# Side-chain replacements in a nanobody against a DNA ligase BRCT domain

A leucine on the last helix of the BRCT domain of *Lawsonia intracellularis* DNA ligase marked the site, with three side chains of the starting nanobody gathered around it. All structures and outcomes described here are model predictions, untested by experiment.

Target sequence: TTKGFFTGKKLLFTGTLERPRAEMKRLAEEAGAIVMTGISHKLDYVIAGKNPGSKLNKAQELHISILDEPTFLQKLLIVL

Starting nanobody: DVQLVESGGGLVQAGGSLRLSCAASGFTFSTYNMYWGRQAPGKGREWVSGILPDGSATAYASSVKGRFTISRDNAKNTLYLQMNNLKPEDTALYYCARAARSRYYKPHYRPDHWGQGTQVTVSS

A model of the two together, with the target as the first chain:
């Protein structure tokens, strides 16, 4: 059975990303991730672009792992 | 029909280099994530490297990081793997693969197409 790094993981995108948000969502969903619309303790990762604002602060308070866009794209390609 | 055809394998001494190619046809190559994988004798398939459709991000297994470089030429529908500082442990059948595209988080079938592979044998 083959799984990716983000298979079954709950993600939130925040801030300004280099790639369009719709493209980032599509890439995540094609890798088996669940893209959420709000901050909650159920999130596995927050993918933060520039100027992420209060959502980044909340993620830090909830101890949610934070990735930048380049790291997200690299991990998106991992197949284990 | 989807086709992936690998070439460039061979016998090389430890420390040497090889460049593998994978010719793709039958699909829109430029829109798919592509992978290299390998299978050593008597072992299961191992993911080696991956690359986004536009080539802007790559990833590698820890065993090859720093020695192998994946790239693609979308105008030529070709995927490449530059392999440097080869070790006997790199001996395997190397194949390229197309990543399945799923809009939902149940992608049990990754990758969805594989080439026949090209043999790489590294002697000590």
């Amino acid at each position: 059975t083959t799984k990716g790094f983000f298979t079954g993981k709950k993600l939130l995108f925040t801030g300004t990303l280099e790639r369009p948000r719709a493209e980032m969502k599509r890439l995540a969903e094609e890798a088996g991730a669940i893209v959420m619309t709000g901050i909650s303790h159920k999130l596995d990762y927050v993918i933060a672009g520039k100027n992420p604002g209060s959502k980044l602060n909340k993620a830090q308070e909830l101890h949610i792992s934070i990735l930048d866009e380049p790291t997200f794209l690299q991990k998106l390609l991992i197949v284990l | 029909d989807v086709q992936l055809v690998e070439s460039g394998g061979g016998l090389v001494q430890a420390g040497g280099s090889l460049r593998l190619s994978c010719a793709a046809s039958g699909f829109t190559f430029s829109t798919y994530n592509m992978y290299w994988g390998r299978q050593a004798p008597g072992k299961g398939r191992e993911w080696v490297s991956g690359i986004l459709p536009d080539g802007s991000a790559t990833a590698y297994a820890s065993s090859v990081k720093g020695r192998f470089t994946i790239s693609r030429d979308n105008a030529k529908n070709t995927l490449y793997l530059q392999m440097n500082n080869l070790k006997p442990e790199d001996t395997a059948l190397y194949y390229c693969a197309r990543a399945a595209r799923s809009r939902y988080y149940k992608p049990h079938y990754r990758p969805d197409h594989w080439g026949q592979g090209t043999q790489v044998t590294v002697s000590s």

With each chain numbered sequentially, rather than by an antibody scheme, that leucine was Leu77, and the binder met it with Asn33, Leu52 and Ala59. Around it, the target offered nonpolar Leu73, Ile78 and Val79, and elsewhere in the site, charged Arg19 and Glu30. Each round modified the current lead, the best design so far, and was judged against it.

## 1. Positions 50, 52, 58 and 103

Together, glycine 50 to methionine, leucine 52 to tyrosine, threonine 58 to tryptophan and arginine 103 to glutamine were predicted to destabilize the complex greatly. No reliable pose emerged. The three CDR2 replacements all added bulk near target Leu77, which suggested crowding without identifying a single cause.

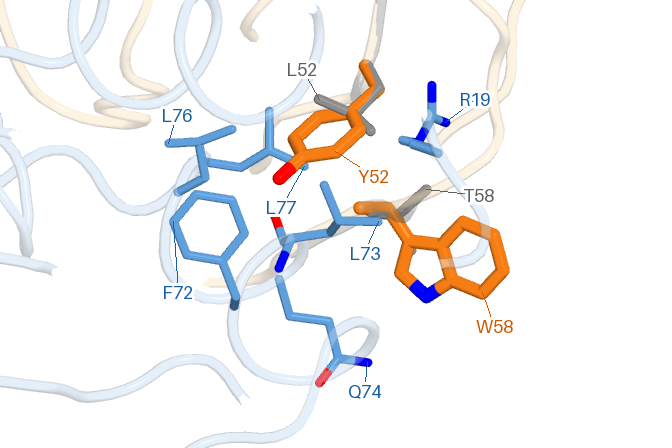
Leucine 52 to tyrosine and threonine 58 to tryptophan, overlaid on the earlier pose near target Leu73, Gln74 and Leu77, with old side chains gray, new ones orange and target residues blue. Each close-up shows one of several predicted models, with close polar atoms joined by dashes; the text counts only contacts that most of the models share.

## 2. Position 112

Aspartate 112 to alanine was predicted to destabilize the complex. The CDR3 aspartate had made no lasting contact, and alanine only grazed target Thr2. The cost was probably indirect: the pose shifted, binder Leu52 and Ala57 left target Leu73, and binder Arg101 approached the like-charged target Arg26.

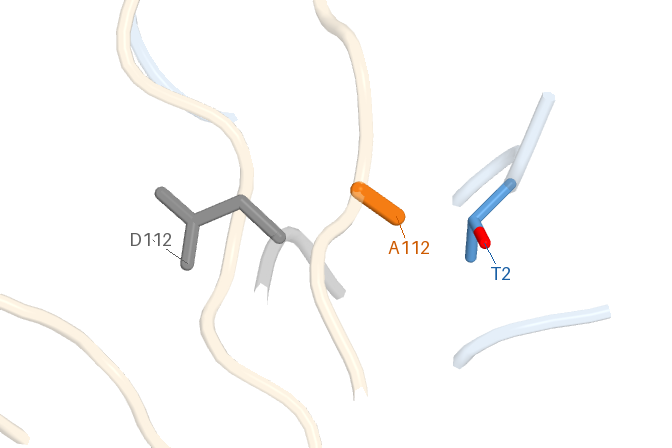
Aspartate 112 to alanine, with target Thr2.

## 3. Position 54

Changing aspartate 54 to glutamate was predicted to destabilize the complex. The CDR2 aspartate had formed a salt bridge with target Arg19, whereas the variant could not be placed with confidence. Since the charge was preserved, the extra methylene may have spoiled the geometry of the pair.

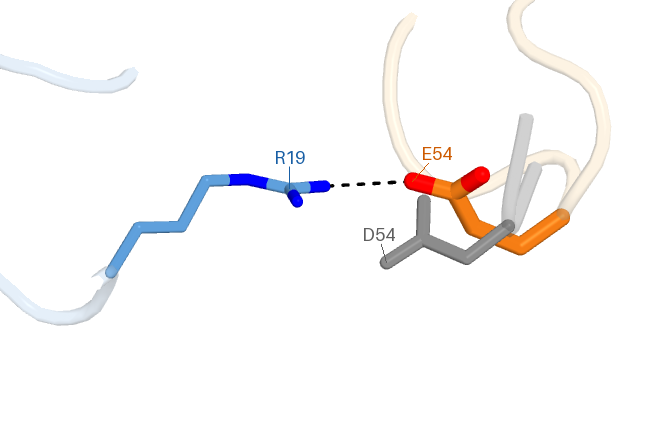
Aspartate 54 to glutamate, with target Arg19.

## 4. Positions 51, 57, 107 and 108

Isoleucine 51 to phenylalanine, alanine 57 to methionine, proline 107 to leucine and histidine 108 to glutamine were jointly predicted to destabilize the complex severely. Binder Ala57 had rested on target Leu73, while the other three residues scarcely reached the target. Without a dependable pose, contacts could not explain the loss.

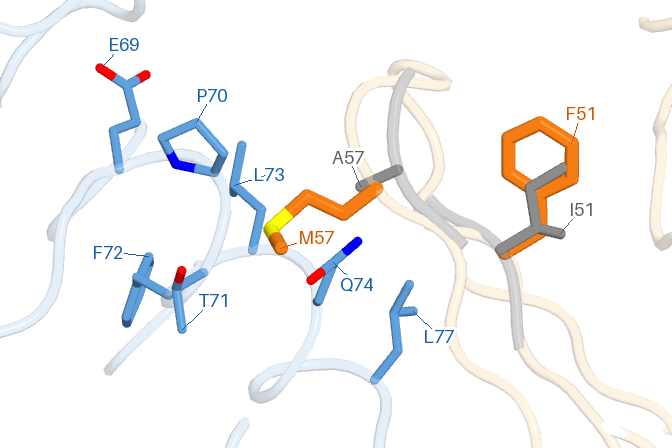
Alanine 57 to methionine and isoleucine 51 to phenylalanine, overlaid on the earlier pose near target Leu73, Gln74 and Leu77.

## 5. Positions 33, 57, 101 and 112

This round combined asparagine 33 to isoleucine, alanine 57 to valine, arginine 101 to histidine and aspartate 112 to alanine. The set was predicted to stabilize the complex, and the variant became the current lead.

In CDR1, Asn33 had touched only target Leu77. In a shifted pose, Ile33 covered target Leu76 as well, and its backbone hydrogen-bonded to target Glu30. Binder Val57 kept target Leu73 and added Leu77, so both replacements put branched hydrocarbon against leucines. Binder His101 stayed against target Glu30, and position 112 remained without steady contact.

Elsewhere, framework Trp47 gained packing on target Leu77 and a hydrogen bond to its backbone. Binder Pro53 reached target Leu27, while binder Leu52 left target Leu73. This round alone could not apportion credit.

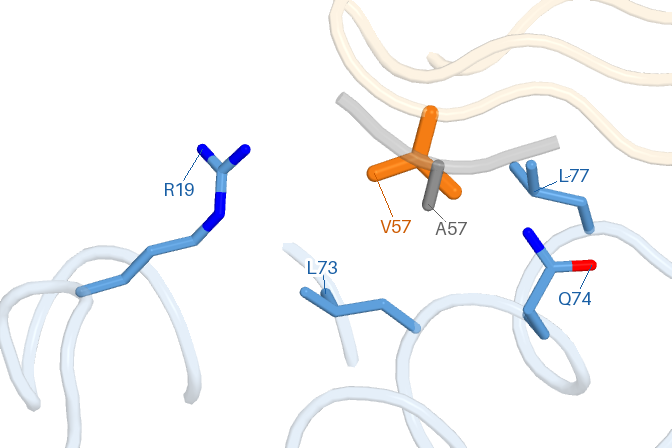
Alanine 57 to valine, with target Arg19, Leu73, Gln74 and Leu77.

## 6. Position 33

Reverting isoleucine 33 to asparagine was predicted to destabilize the complex strongly. Asparagine retained target Leu77 but lost Leu76 and the hydrogen bond to Glu30. This isolated Ile33 as important to the current lead, probably because a polar amide is poorly satisfied among leucines.

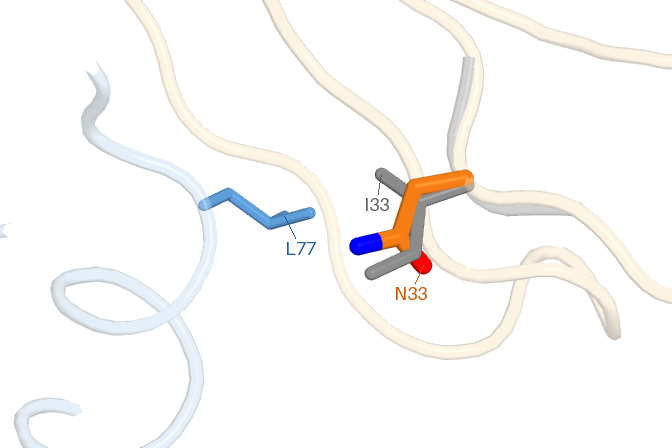
Isoleucine 33 to asparagine beside target Leu77, with the old binder overlaid on the new pose.

## 7. Position 33

For isoleucine 33 to phenylalanine, the prediction was a large destabilization. The ring lay against target Leu27 and Leu77, but the pose moved, and the residue's contacts with target Leu76 and Glu30 disappeared. Hydrophobicity apparently had to come in a suitable size and shape.

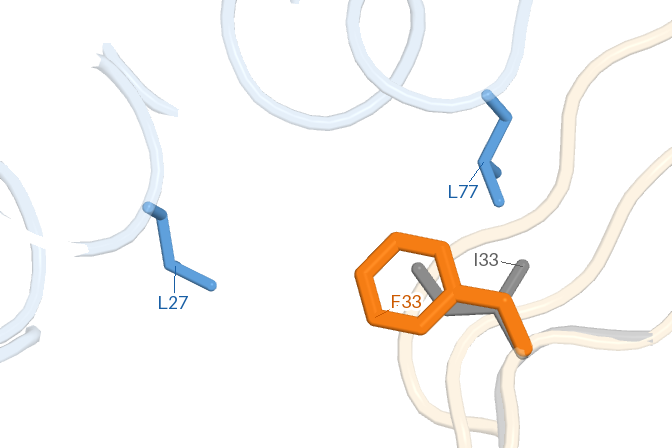
Isoleucine 33 to phenylalanine beside target Leu27 and Leu77, with the old binder overlaid on the new pose.

## 8. Positions 53, 58, 101 and 111

Proline 53 to glutamine, threonine 58 to tyrosine, histidine 101 to aspartate and proline 111 to leucine were together predicted to destabilize the complex greatly. The original residues had contacted target Leu27, Gln74, Glu30 and Thr2, respectively, and the variant had no credible pose. Repulsion between the new aspartate and target Glu30 was one possible contributor.

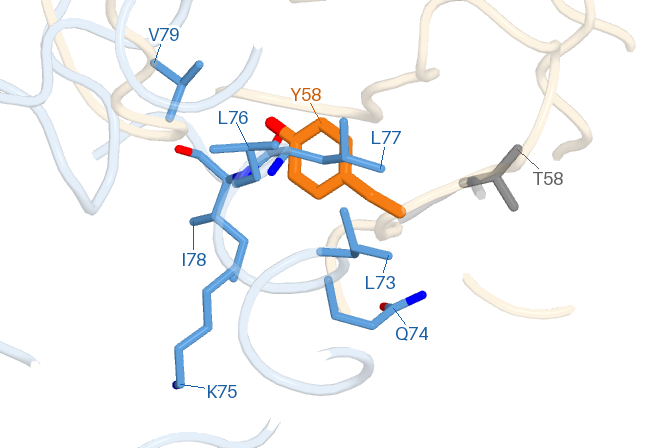
Threonine 58 to tyrosine, overlaid on the earlier pose near target Gln74, Leu77 and Ile78.

## 9. Position 110

Arginine 110 to leucine was predicted to stabilize the complex and was carried forward. The arginine had found no consistent partner. Leucine settled against target Ala31 and made a backbone-to-backbone hydrogen bond with target Thr2, suggesting that a compact nonpolar side chain let this part of CDR3 lie closer.

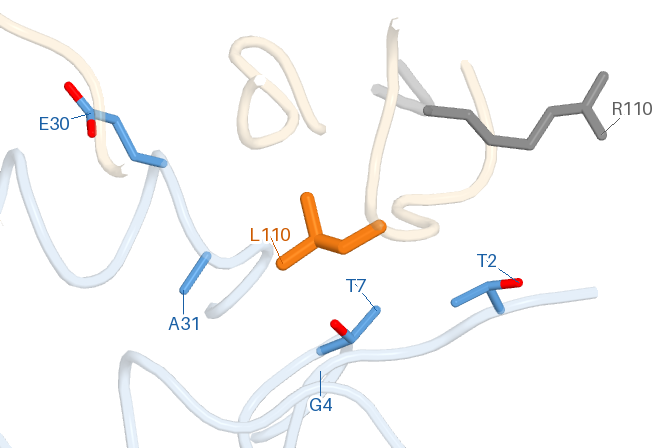
Arginine 110 to leucine beside target Thr2 and Ala31, with the old binder overlaid on the new pose.

## 10. Positions 33, 50, 99 and 103

Combining isoleucine 33 to proline, glycine 50 to glutamate, alanine 99 to glycine and arginine 103 to lysine was predicted to destabilize the complex severely. The pose became uncertain. Proline may have disrupted the backbone hydrogen bond to target Glu30, a residue that binder Ala99 had also touched, and glutamate may have brought charge against target Leu77. These effects could not be separated.

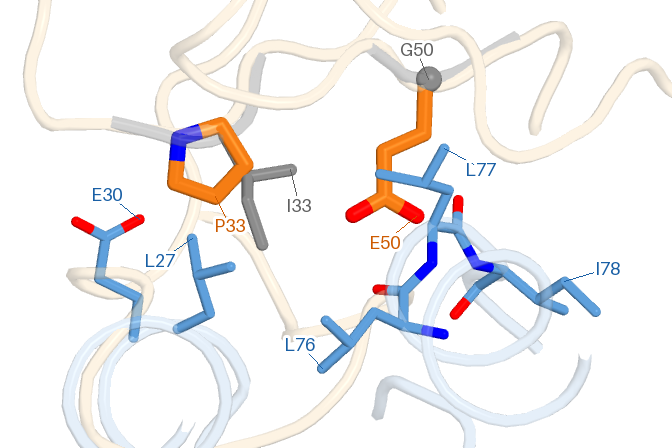
Isoleucine 33 to proline and glycine 50 to glutamate, overlaid on the earlier pose near target Leu27, Glu30 and Leu77.

## 11. Position 33

Isoleucine 33 to asparagine, now alongside binder Leu110, was again predicted to destabilize the complex strongly. Isoleucine had engaged target Leu27 and Glu30, whereas asparagine merely brushed Leu77. Binder Thr31 and Pro53 also lost their respective contacts with target Arg26 and Leu27, suggesting that isoleucine helped seat both CDR1 and CDR2.

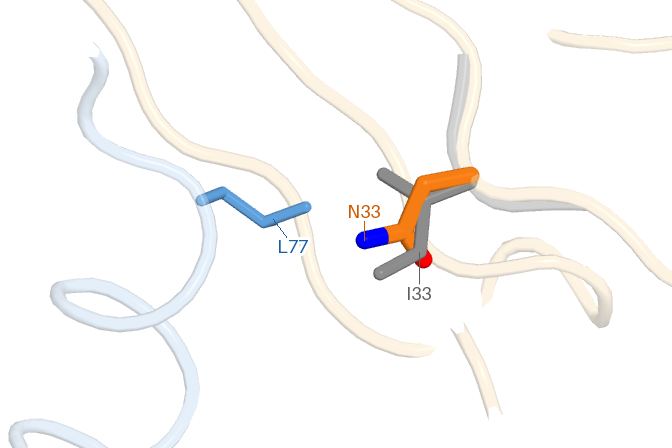
Isoleucine 33 to asparagine near target Leu77, with the old binder superimposed on the new pose.

## 12. Position 100

Alanine 100 to serine was predicted to leave stability essentially unchanged and was not retained. Alanine had shared a backbone-to-backbone hydrogen bond with target Glu30, while serine only skimmed Glu29 and Glu30. The contacts did not explain why losing that bond mattered so little.

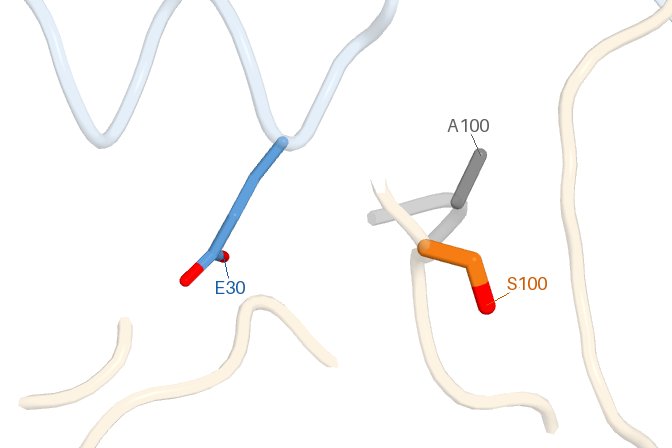
Alanine 100 to serine, with target Glu30.

## 13. Positions 103, 108, 109 and 110

Arginine 103 to serine, histidine 108 to arginine, tyrosine 109 to phenylalanine and leucine 110 to arginine were collectively predicted to destabilize the complex. Binder residue 109 exchanged target Thr1 for Lys3, Thr7, Ala31 and Val79, while positions 103 and 108 stayed peripheral. Binder Arg110 gave up leucine's contacts with target Thr2 and Ala31, a plausible cost given round 9, though not one isolated here.

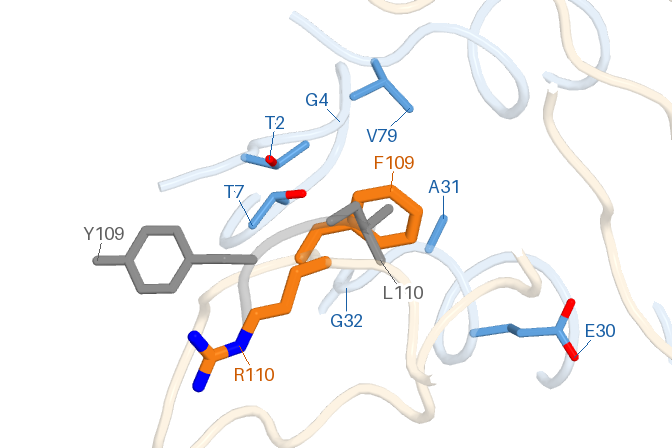
Tyrosine 109 to phenylalanine and leucine 110 to arginine, with target Thr2, Thr7, Ala31 and Val79.

## 14. Positions 32, 54, 56 and 103

With tyrosine 32 to phenylalanine, aspartate 54 to tyrosine, serine 56 to arginine and arginine 103 to glutamine, the complex was predicted to be greatly destabilized. Target Arg19 lost both its salt bridge to binder Asp54 and its hydrogen bond to Ser56, which probably contributed. Neither Phe32 nor Gln103 held a contact. Binder Ile33 also lost its bond to target Glu30, and binder Val57 left target Leu77.

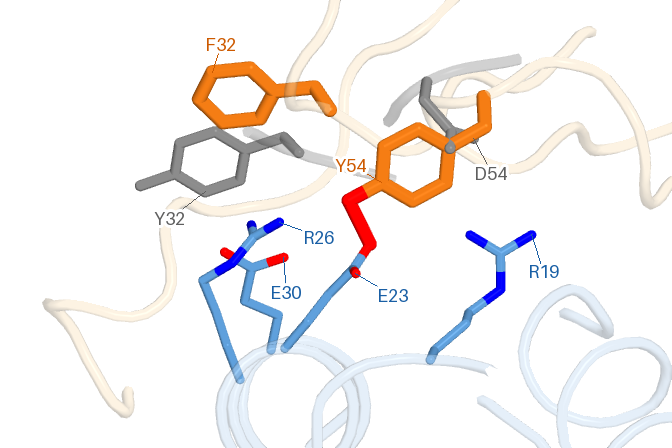
Aspartate 54 to tyrosine and tyrosine 32 to phenylalanine, with target Arg19, Glu23, Arg26 and Glu30.

## 15. Position 50

On its own, glycine 50 to phenylalanine was predicted to destabilize the complex severely. Glycine had lain just within reach of target Leu77, and the variant yielded no trustworthy pose. There was probably too little room for a large side chain, consistent with the methionine and glutamate variants of rounds 1 and 10.

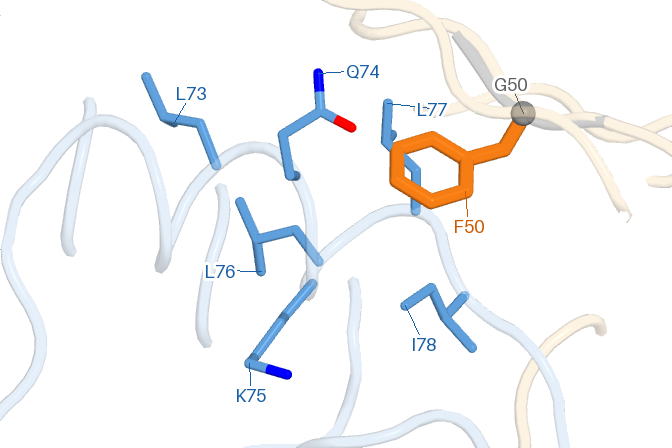
Glycine 50 to phenylalanine, overlaid on the earlier pose near target Leu76, Leu77 and Ile78.

## 16. Position 103

Arginine 103 to glycine was predicted to stabilize the complex and entered the current lead. Arginine had lacked a stable contact, but the glycine backbone hydrogen-bonded to target Glu29. Binder Tyr32 and Ala100 gained packing against target Glu30, although binder Thr31 lost its bond to target Arg26. Glycine's conformational freedom may have let CDR3 fit the helix more closely.

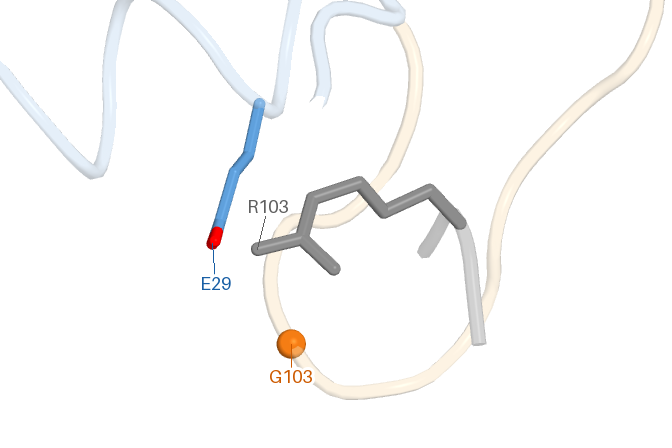
Arginine 103 to glycine beside target Glu29, with the old binder overlaid on the new pose.

## 17. Position 32

The replacement tyrosine 32 to histidine was predicted to destabilize the complex. Both rings lay against target Glu30, so the cause may have been indirect. Binder Thr31 and Ile33 gained contacts, but binder Leu52 left target Leu27, and binder Ala100 lost its backbone bond to target Glu30. These mixed changes offered no clear explanation.

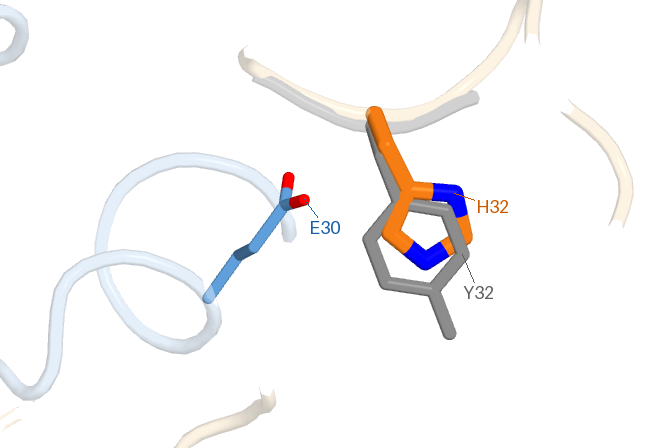
Tyrosine 32 to histidine, with target Glu30.

## 18. Position 35

Tyrosine 35 to lysine was predicted to destabilize the complex greatly. Lysine kept tyrosine's contacts with target Leu77 and Val79, added Leu80 and hydrogen-bonded to the Val79 backbone. However, the pose shifted, and despite gains at binder Ile33 and Trp47, binder Leu52, Val57 and Ala99 separated from target Leu27, Leu73 and Glu30, respectively. A flexible, charged chain seemed a poor substitute for a ring on this nonpolar patch.

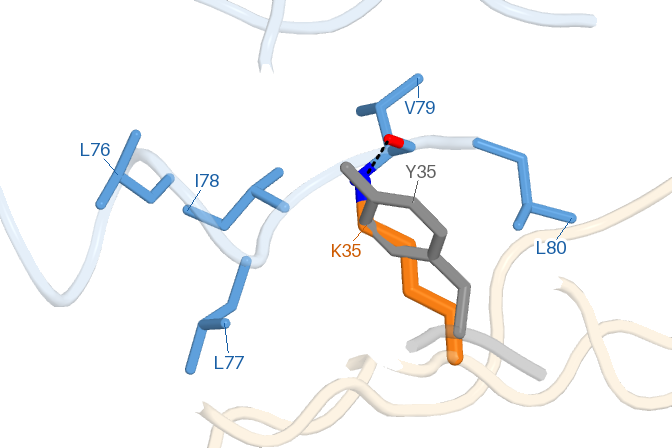
Tyrosine 35 to lysine, with target Leu77, Val79 and Leu80.

## The resulting design and the target's preferences

The best design was that of round 16, whose complex was predicted to be far more stable than the starting one. It carried asparagine 33 to isoleucine, alanine 57 to valine, arginine 101 to histidine, arginine 103 to glycine, arginine 110 to leucine and aspartate 112 to alanine, and its modelled interface was of high confidence.

Final nanobody: DVQLVESGGGLVQAGGSLRLSCAASGFTFSTYIMYWGRQAPGKGREWVSGILPDGSVTAYASSVKGRFTISRDNAKNTLYLQMNNLKPEDTALYYCARAAHSGYYKPHYLPAHWGQGTQVTVSS

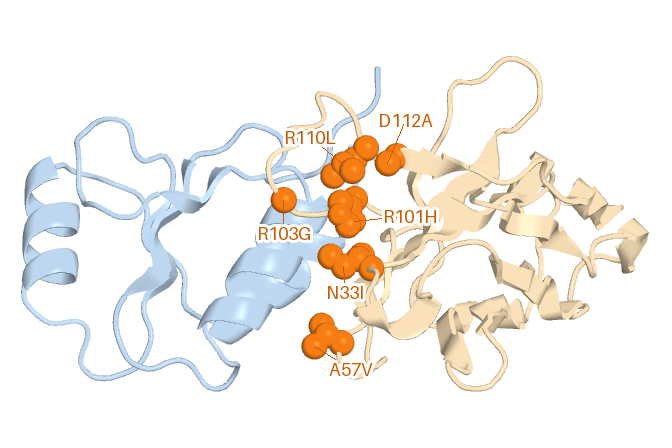
The whole final complex, with the target pale blue, the binder pale orange and side chains that differ from the start as orange spheres.

The predictions favored a fitted nonpolar surface over target Leu27, Leu73 and Leu77 through Val79, supplied by binder Ile33, Tyr35, Trp47, Leu52, Pro53, Val57 and Ala59. Single replacements supported isoleucine at 33, tyrosine at 35 and glycine at nearby 50. Binder Val57 and His101 were never tested separately, and Ala112 alone had been unfavorable in the starting design.

Around that patch, the predictions favored binder Asp54, accompanied by Ser56, against target Arg19, and binder Tyr32 against target Glu30. In CDR3 they preferred glycine at 103 and leucine at 110 to unpartnered arginines, with backbone hydrogen bonds to target Glu29 and Thr2. They disfavored bulk at binder position 50, an amide or aromatic ring at 33, lysine at 35 and a longer acid at 54, and they did not reward new contacts that came at the expense of the wider fit.